Designing an antibody Fv against a Sphingopyxis DUF4180 protein

The target is a DUF4180 domain-containing protein from Sphingopyxis. Its site is a largely helical, acidic surface with an exposed tryptophan and adjoining loops.

Target sequence: MTPSHSYHLMDTDGPILAREGDTNDFLSAAWENSATWLAVPRERLAADFFHLPTGLLGAVAQKFQNYNVGLAILGDIEGEKAASKAFRDFVYETNQRRALWFVANETAFREKLDAQN

Starting Fv: VH: EVQLQESGPSLVKPSQTLSLTCSVTGDSVTSRLWSWIRKFPGNKLEYMGYIDKNGSTGYHPSLKSRISITRDTSKNQYYLQLNSVTTEDTATYYCASRVGDVWGAGTTVTVSS VL: DIVLTQSPATLSVTPGDSVSLSCRASQSVSHNLHWYQQKSHESPRLLIKYVNYLESGIPSRFSGSGSGTDFTLSINSVETEDFGMYFCQQRFLFKVTFGGGTKLEIK

Predicted starting complex, target first:
Amino acid sequence: MTPSHSYHLMDTDGPILAREGDTNDFLSAAWENSATWLAVPRERLAADFFHLPTGLLGAVAQKFQNYNVGLAILGDIEGEKAASKAFRDFVYETNQRRALWFVANETAFREKLDAQN
Amino acid sequence: EVQLQESGPSLVKPSQTLSLTCSVTGDSVTSRLWSWIRKFPGNKLEYMGYIDKNGSTGYHPSLKSRISITRDTSKNQYYLQLNSVTTEDTATYYCASRVGDVWGAGTTVTVSS
Amino acid sequence: DIVLTQSPATLSVTPGDSVSLSCRASQSVSHNLHWYQQKSHESPRLLIKYVNYLESGIPSRFSGSGSGTDFTLSINSVETEDFGMYFCQQRFLFKVTFGGGTKLEIK
Repeated sequence: MTPSHSYHLMDTDGPILAREGDTNDFLSAAWENSATWLAVPRERLAADFFHLPTGLLGAVAQKFQNYNVGLAILGDIEGEKAASKAFRDFVYETNQRRALWFVANETAFREKLDAQN
Repeated sequence: EVQLQESGPSLVKPSQTLSLTCSVTGDSVTSRLWSWIRKFPGNKLEYMGYIDKNGSTGYHPSLKSRISITRDTSKNQYYLQLNSVTTEDTATYYCASRVGDVWGAGTTVTVSS
Repeated sequence: DIVLTQSPATLSVTPGDSVSLSCRASQSVSHNLHWYQQKSHESPRLLIKYVNYLESGIPSRFSGSGSGTDFTLSINSVETEDFGMYFCQQRFLFKVTFGGGTKLEIK
């Protein structure tokens, strides 16, 4: 039997994911830490990530899915949700699935991950 | 503090198998990814491969047919086996935590008749 | 394969000089570029992760810059303890390669 999901929490300080190609640095960090989920503080993500029409979120999410690594975005996104109904609806839908989550903090992330095991 | 120490022969004949041991202290060999890296004469570094905390391995493509990395959790050690060596495998061999966060002292292996 | 080319191969300087060491990647590695120091009779030591994030205990005279394909390690006011070999490393997409190194030596 394989073990339950493990995760790695990225440091808040570090290179910003601003372009689709930057995604590979984050996937490499998951590999180095033998993690099946990567928890990314929002401070590591450019503002364009939260703006759906740029396509950045979609491209990043697809790459994580292709490598079978779960992605959790940590932090307060109430401003972004208030500014865009499309983003708010996306967050609601993706949080019901098992691949990409928006959670407030690491504690909330661990609770959600543990509930799936 | 994580510490790593390589051990094994300093001289190996061509066509034989090179076997090295990395002894890990300050952490469990099952707690993270561990690597083997070698430095050739002339200061060229080559990443050889890894064993992750689940025991899965990955190897440099040029070595894939003759390299094996394994571990023994009861001894807190992991191992390098390199088959069919030639003089071109003469190098200083290092074990390392993750992909180079902390390195062992290194052991020099000469492949010679 | 991603090839890292370091230049110059050797850099001869007097203590107190400021220097820059170059690392060029054959294709973009984004920010997944790291720097190591290896002094005589020592193992390599990680200096900088992800272009410009100094490891704990590394003096602030070391700094890094660049992105994509062109990267620089800078040492402001070289000290006698800084002489040795410097290597860049990339870890992009689960593949690890090293540059050929720059030897920093006393003039």

Binder residues carry H: for the heavy chain or L: for the light chain, and target residues have no prefix. Numbering runs sequentially along each chain, not by an antibody scheme. All structures and outcomes here are computed predictions, untested by experiment.

At the start, H:L33, H:Y50, H:V99, L:F94 and L:V96 surround W31, and L:R91 forms a salt bridge with E32. The light chain also covers D22, N24, D25 and the loop from D13 to P15. Each variant is made from, and compared with, the working design, meaning the best so far.

L:F94 rests against L27, S28, W31 and Y67. Does the L:F94S variant represent an improvement in binding?

Prediction: No, a large regression. The model cannot place the binder reliably. Lost packing may contribute, though this does not show that the position always needs a ring.

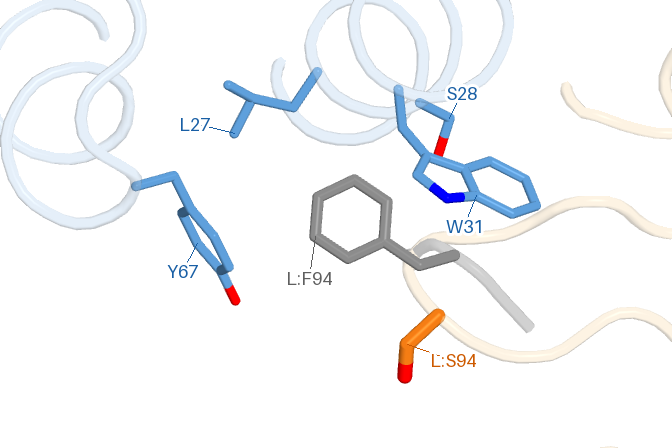
L:F94S is overlaid on the earlier pose, with the old side chain gray, the new one orange, and target residues L27, S28, W31 and Y67 blue. Throughout, dashed lines are the polar contacts of just the one model drawn; the text goes by what most predictions agree on, which may be fewer bonds.

L:S30 hydrogen-bonds to D22 and D25, while L:Y53 lies along D13 to P15 and bonds to the G14 backbone. Do L:S30G and L:Y53I, combined with L:F94S, improve complementarity?

Prediction: No, binding worsens greatly. No dependable complex emerges. Since L:F94S is damaging alone, the effect of the other replacements is unknown.

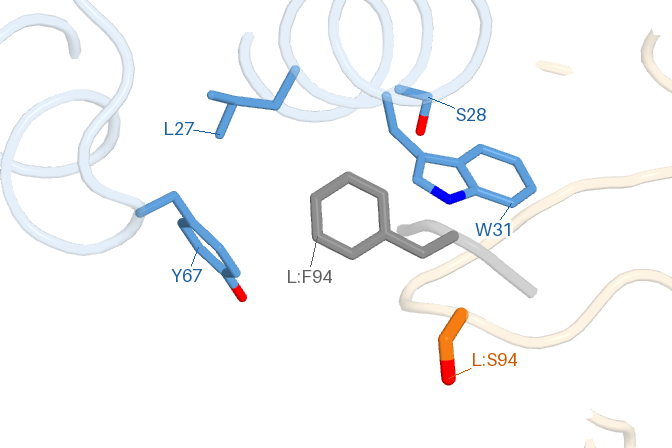
L:F94S is overlaid on the earlier pose beside L27, S28, W31 and Y67.

H:D52 grazes S34, L:F92 contacts N24, and L:F94 still covers the patch beside W31. Do H:D52N, L:F92I and L:F94G strengthen or weaken the complex?

Prediction: They strengthen it, and this becomes the working design. H:N52 hydrogen-bonds to S34 and the W31 backbone, and L:I92 keeps the N24 contact. L:G94 and L:V96 hardly reach W31, and H:D101 comes near the like-charged E32. The new bonds and the removal of a negative charge may outweigh these costs, but no single replacement can be credited.

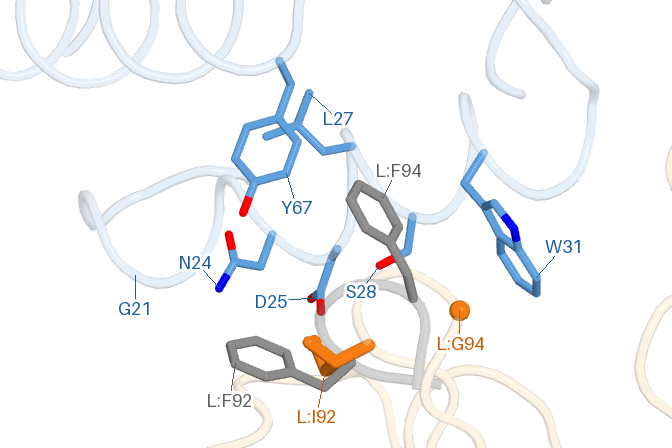
L:F92I and L:F94G are shown with N24, L27, S28, W31 and Y67.

H:N52 now links CDR-H2 to W31 and S34. Is the H:N52Y variant going to bind worse?

Prediction: Yes, worse. Tyrosine touches both residues and hydrogen-bonds to W31, but neither it nor the H:K53 backbone bonds to S34. The ring may disturb the loop's fit.

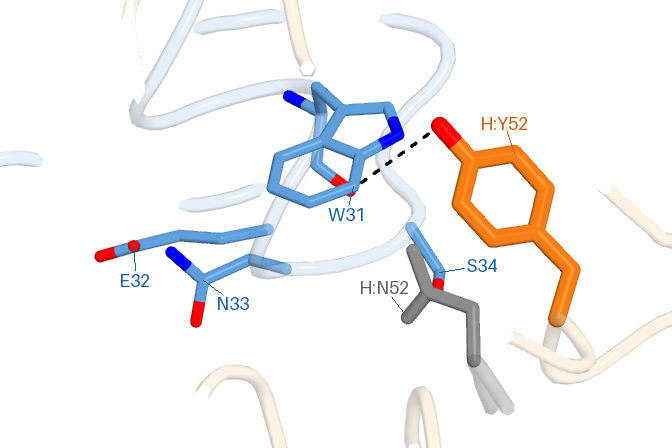
H:N52Y is shown with W31 through S34.

H:N52 has its hydrogen bonds, while L:G94 only brushes W31. Could H:N52D with L:G94M give a tighter hold?

Prediction: No, a much looser hold. Methionine packs against W31, but the binder shifts and H:D52 loses the bonds asparagine made. Either the restored charge or the added bulk could be responsible.

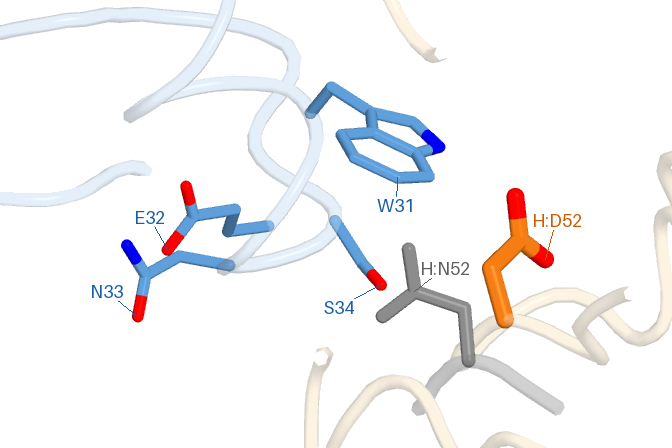
H:N52D is shown with W31 through S34.

H:N52 bonds to W31 and S34, L:I92 meets N24, and L:V96 lies just within reach of W31. Does the variant with H:N52L, L:I92Y and L:V96I represent an improvement?

Prediction: No, a large regression. The binder's placement becomes uncertain. Leucine cannot form side-chain hydrogen bonds and the larger CDR-L3 residues may crowd the helix, but these effects cannot be separated.

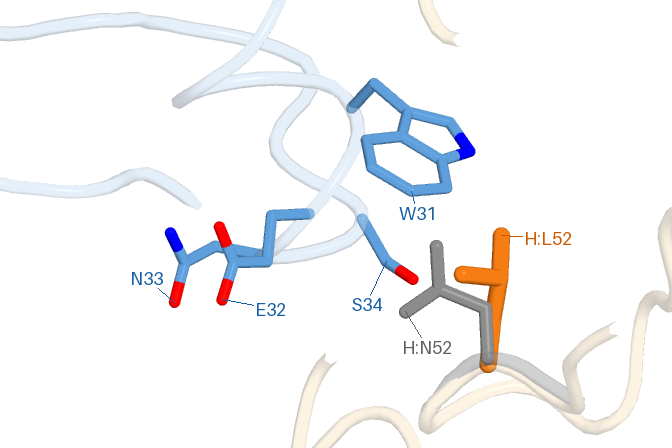
H:N52L is overlaid on the earlier pose beside W31 through S34.

H:L33 sits against W31 and E32. H:N54 has marginal contact with S34, as L:N32 does with D25 and S28. Do H:L33I, H:N54D and L:N32L improve complementarity?

Prediction: No, binding worsens sharply. Without a reliable structure, altered branching beside W31, extra negative charge and a nonpolar group beside D25 all remain possible causes.

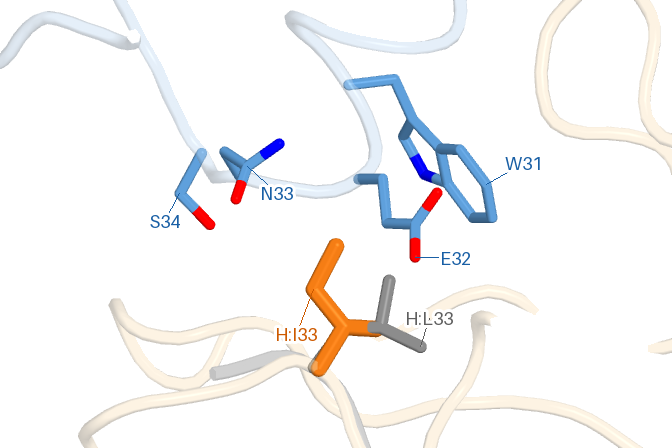
H:L33I is overlaid on the earlier pose beside W31 through S34.

L:N32, in CDR-L1, skims D25 and S28. Does L:N32Y alone strengthen or weaken the complex?

Prediction: It weakens it greatly. The model settles on no convincing arrangement, perhaps because a ring has too little room this close to the helix.

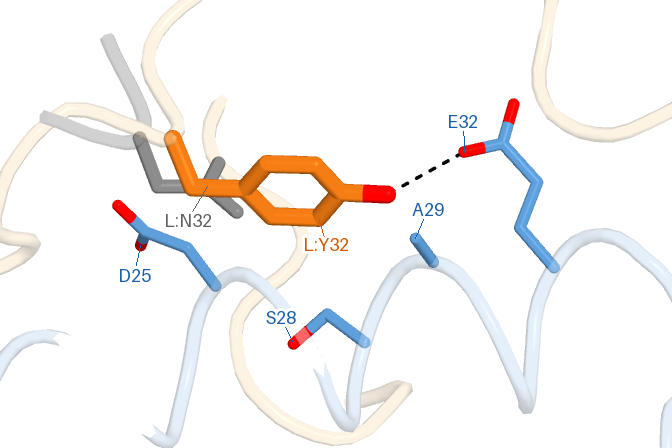
L:N32Y is shown with D25, S28, A29 and E32.

H:S56 makes no consistent target contact, and H:R98, in CDR-H3, lies against E32. Is the variant with H:S56N and H:R98K going to bind worse?

Prediction: No, better, and both replacements are kept. H:K98 stays against E32 and hydrogen-bonds to N33, although the bonds from H:N52 to S34 and L:Y53 to G14 disappear. H:N56 still has no steady contact, which points toward the lysine without isolating its effect.

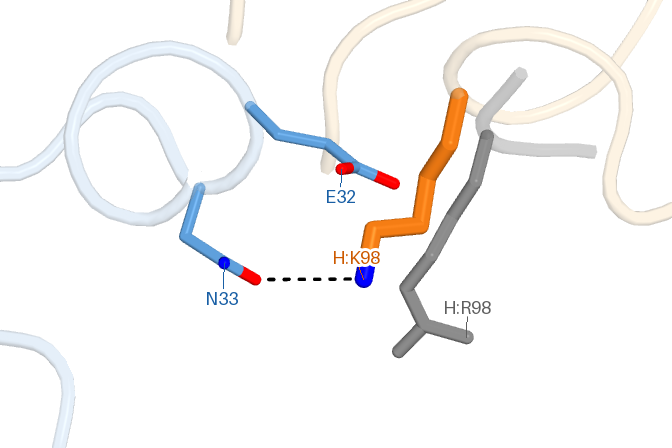
H:R98K is shown with E32 and N33.

L:H31 leans on P15 and bonds through its backbone to D25. Could L:H31R give a tighter hold?

Prediction: No, a far looser hold. Arginine scarcely engages either residue. Histidine's compact shape seems to matter more here than a positive charge near the target's acids.

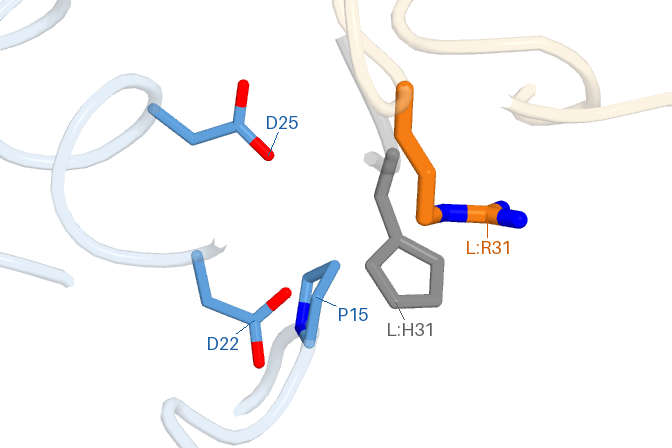
L:H31R is shown with P15, D22 and D25.

L:Y50, in CDR-L2, also contacts P15. Does the L:Y50P variant represent an improvement in binding?

Prediction: Yes, an improvement, and it joins the working design. Proline retains the P15 contact, while L:Y53 gains packing with D13 and L:R91 with E32. The smaller residue may let its neighbors settle closer.

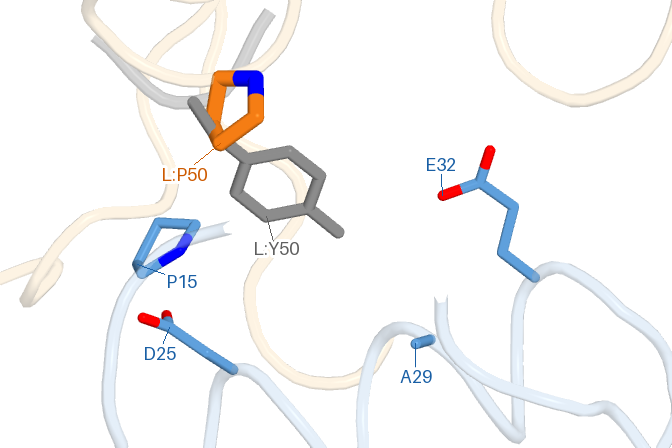
L:Y50P is shown with P15, D25, A29 and E32.

On the heavy chain, H:Y50 both packs against W31 and hydrogen-bonds to it. Does H:Y50V improve complementarity?

Prediction: Yes, binding improves, and valine is carried forward. It touches W31 without the hydrogen bond, and H:L33 gains contact with E32. A compact nonpolar side chain probably accommodates the tryptophan more comfortably.

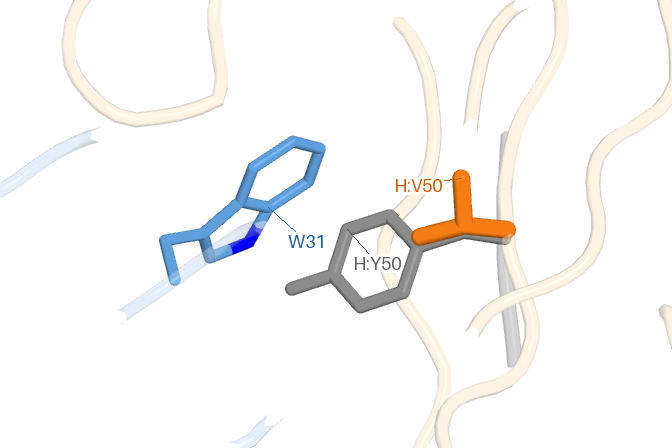
H:Y50V is shown with W31.

In the current working design, L:N32 rests against D25 and hydrogen-bonds to it. Does L:N32D strengthen or weaken the complex?

Prediction: It weakens it. Aspartate puts a negative charge beside D25, and L:I92 loses contact with that residue. L:S30 and the L:H31 backbone gain bonds to D25, but these apparently do not offset the repulsion.

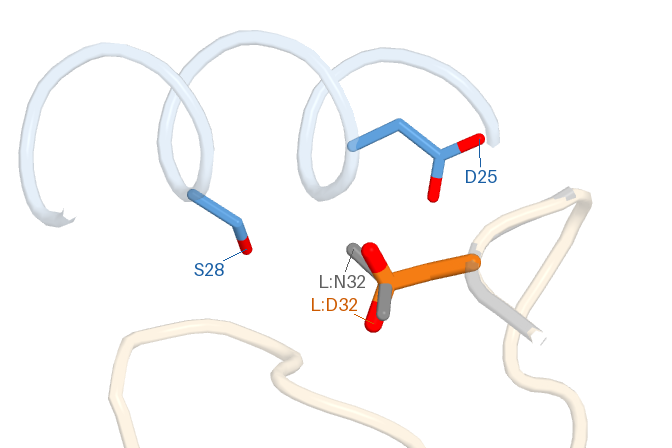
L:N32D is shown with D25 and S28.

H:L33 spans W31 and E32, while L:G94 hardly meets W31. Is the variant with H:L33H and L:G94R going to bind worse?

Prediction: Yes, much worse. Both new side chains contact W31, and histidine bonds to its backbone. Although other hydrogen bonds also form, H:V50 loses its packing with W31, H:K98 its packing with E32, and L:N32 its bond to D25. Either replacement might be displacing useful contacts.

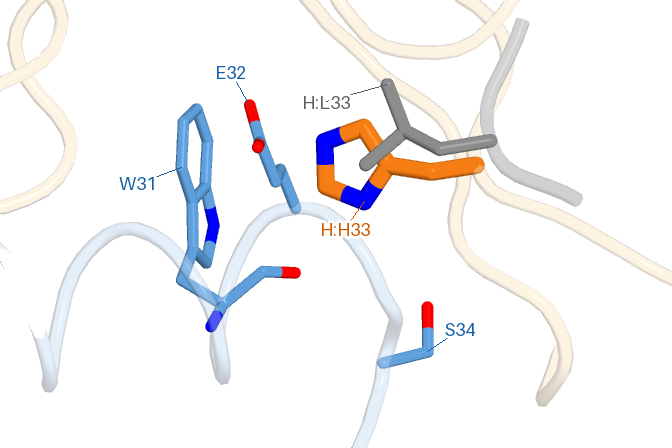
H:L33H is shown with W31, E32 and S34.

H:L33, in CDR-H1, therefore remains against W31 and E32. Could H:L33W alone give a tighter hold?

Prediction: No, a much looser hold. The new ring touches both residues and bonds to the E32 backbone, but H:V50 parts from W31 and H:K53 loses its bonds to N33 and S34. Its bulk probably pushes CDR-H2 away.

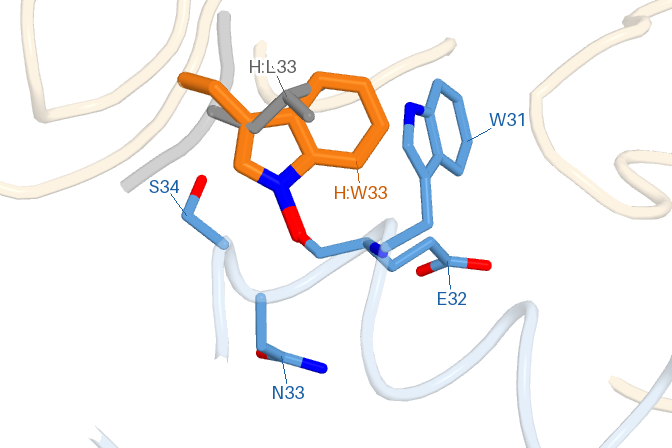
H:L33W is shown with W31 through S34.

The best design overall carries H:Y50V, H:D52N, H:S56N, H:R98K, L:Y50P, L:F92I and L:F94G. It is predicted to bind far better than the start, with a confidently modelled interface.

Final Fv: VH: EVQLQESGPSLVKPSQTLSLTCSVTGDSVTSRLWSWIRKFPGNKLEYMGVINKNGNTGYHPSLKSRISITRDTSKNQYYLQLNSVTTEDTATYYCASKVGDVWGAGTTVTVSS VL: DIVLTQSPATLSVTPGDSVSLSCRASQSVSHNLHWYQQKSHESPRLLIKPVNYLESGIPSRFSGSGSGTDFTLSINSVETEDFGMYFCQQRILGKVTFGGGTKLEIK

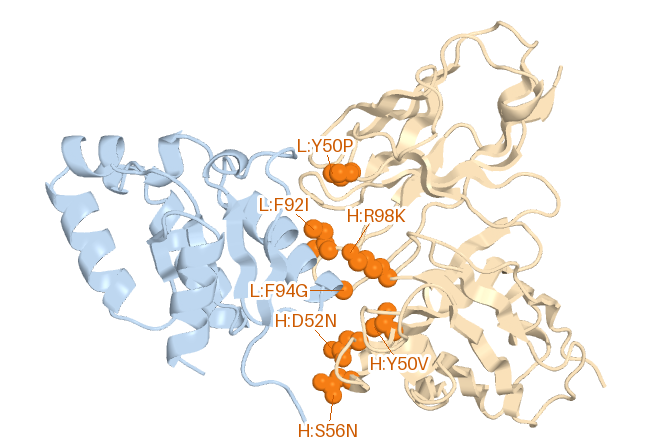
The final complex shows the target in pale blue and the binder in pale orange, with side chains that differ from the start as orange spheres.

The predictions favor modest aliphatic side chains around W31, supplied by H:L33, H:V50 and H:V99. They favor positive charge around E32, where H:K98, L:K49 and L:R91 form salt bridges, though H:D101 remains nearby. Hydrogen bonds secure the flanks, from H:K53 to N33 and S34, L:S30 to D22, and L:N32 to D25. The P15 loop suits the rings of L:H31, L:P50 and L:Y53, while nonpolar L:I92 and L:L93 cover the helix around N24.

The predictions also favor asparagine at position 52 of the heavy chain and glycine at 94 of the light chain, though mostly on evidence from combined replacements. They disfavor large rings in place of H:L33, H:N52 or L:N32, an acid facing D25, arginine in place of L:H31, and serine at light position 94. Above all, they favor side chains that leave their neighbors' contacts intact over ones that add a hydrogen bond at those neighbors' expense.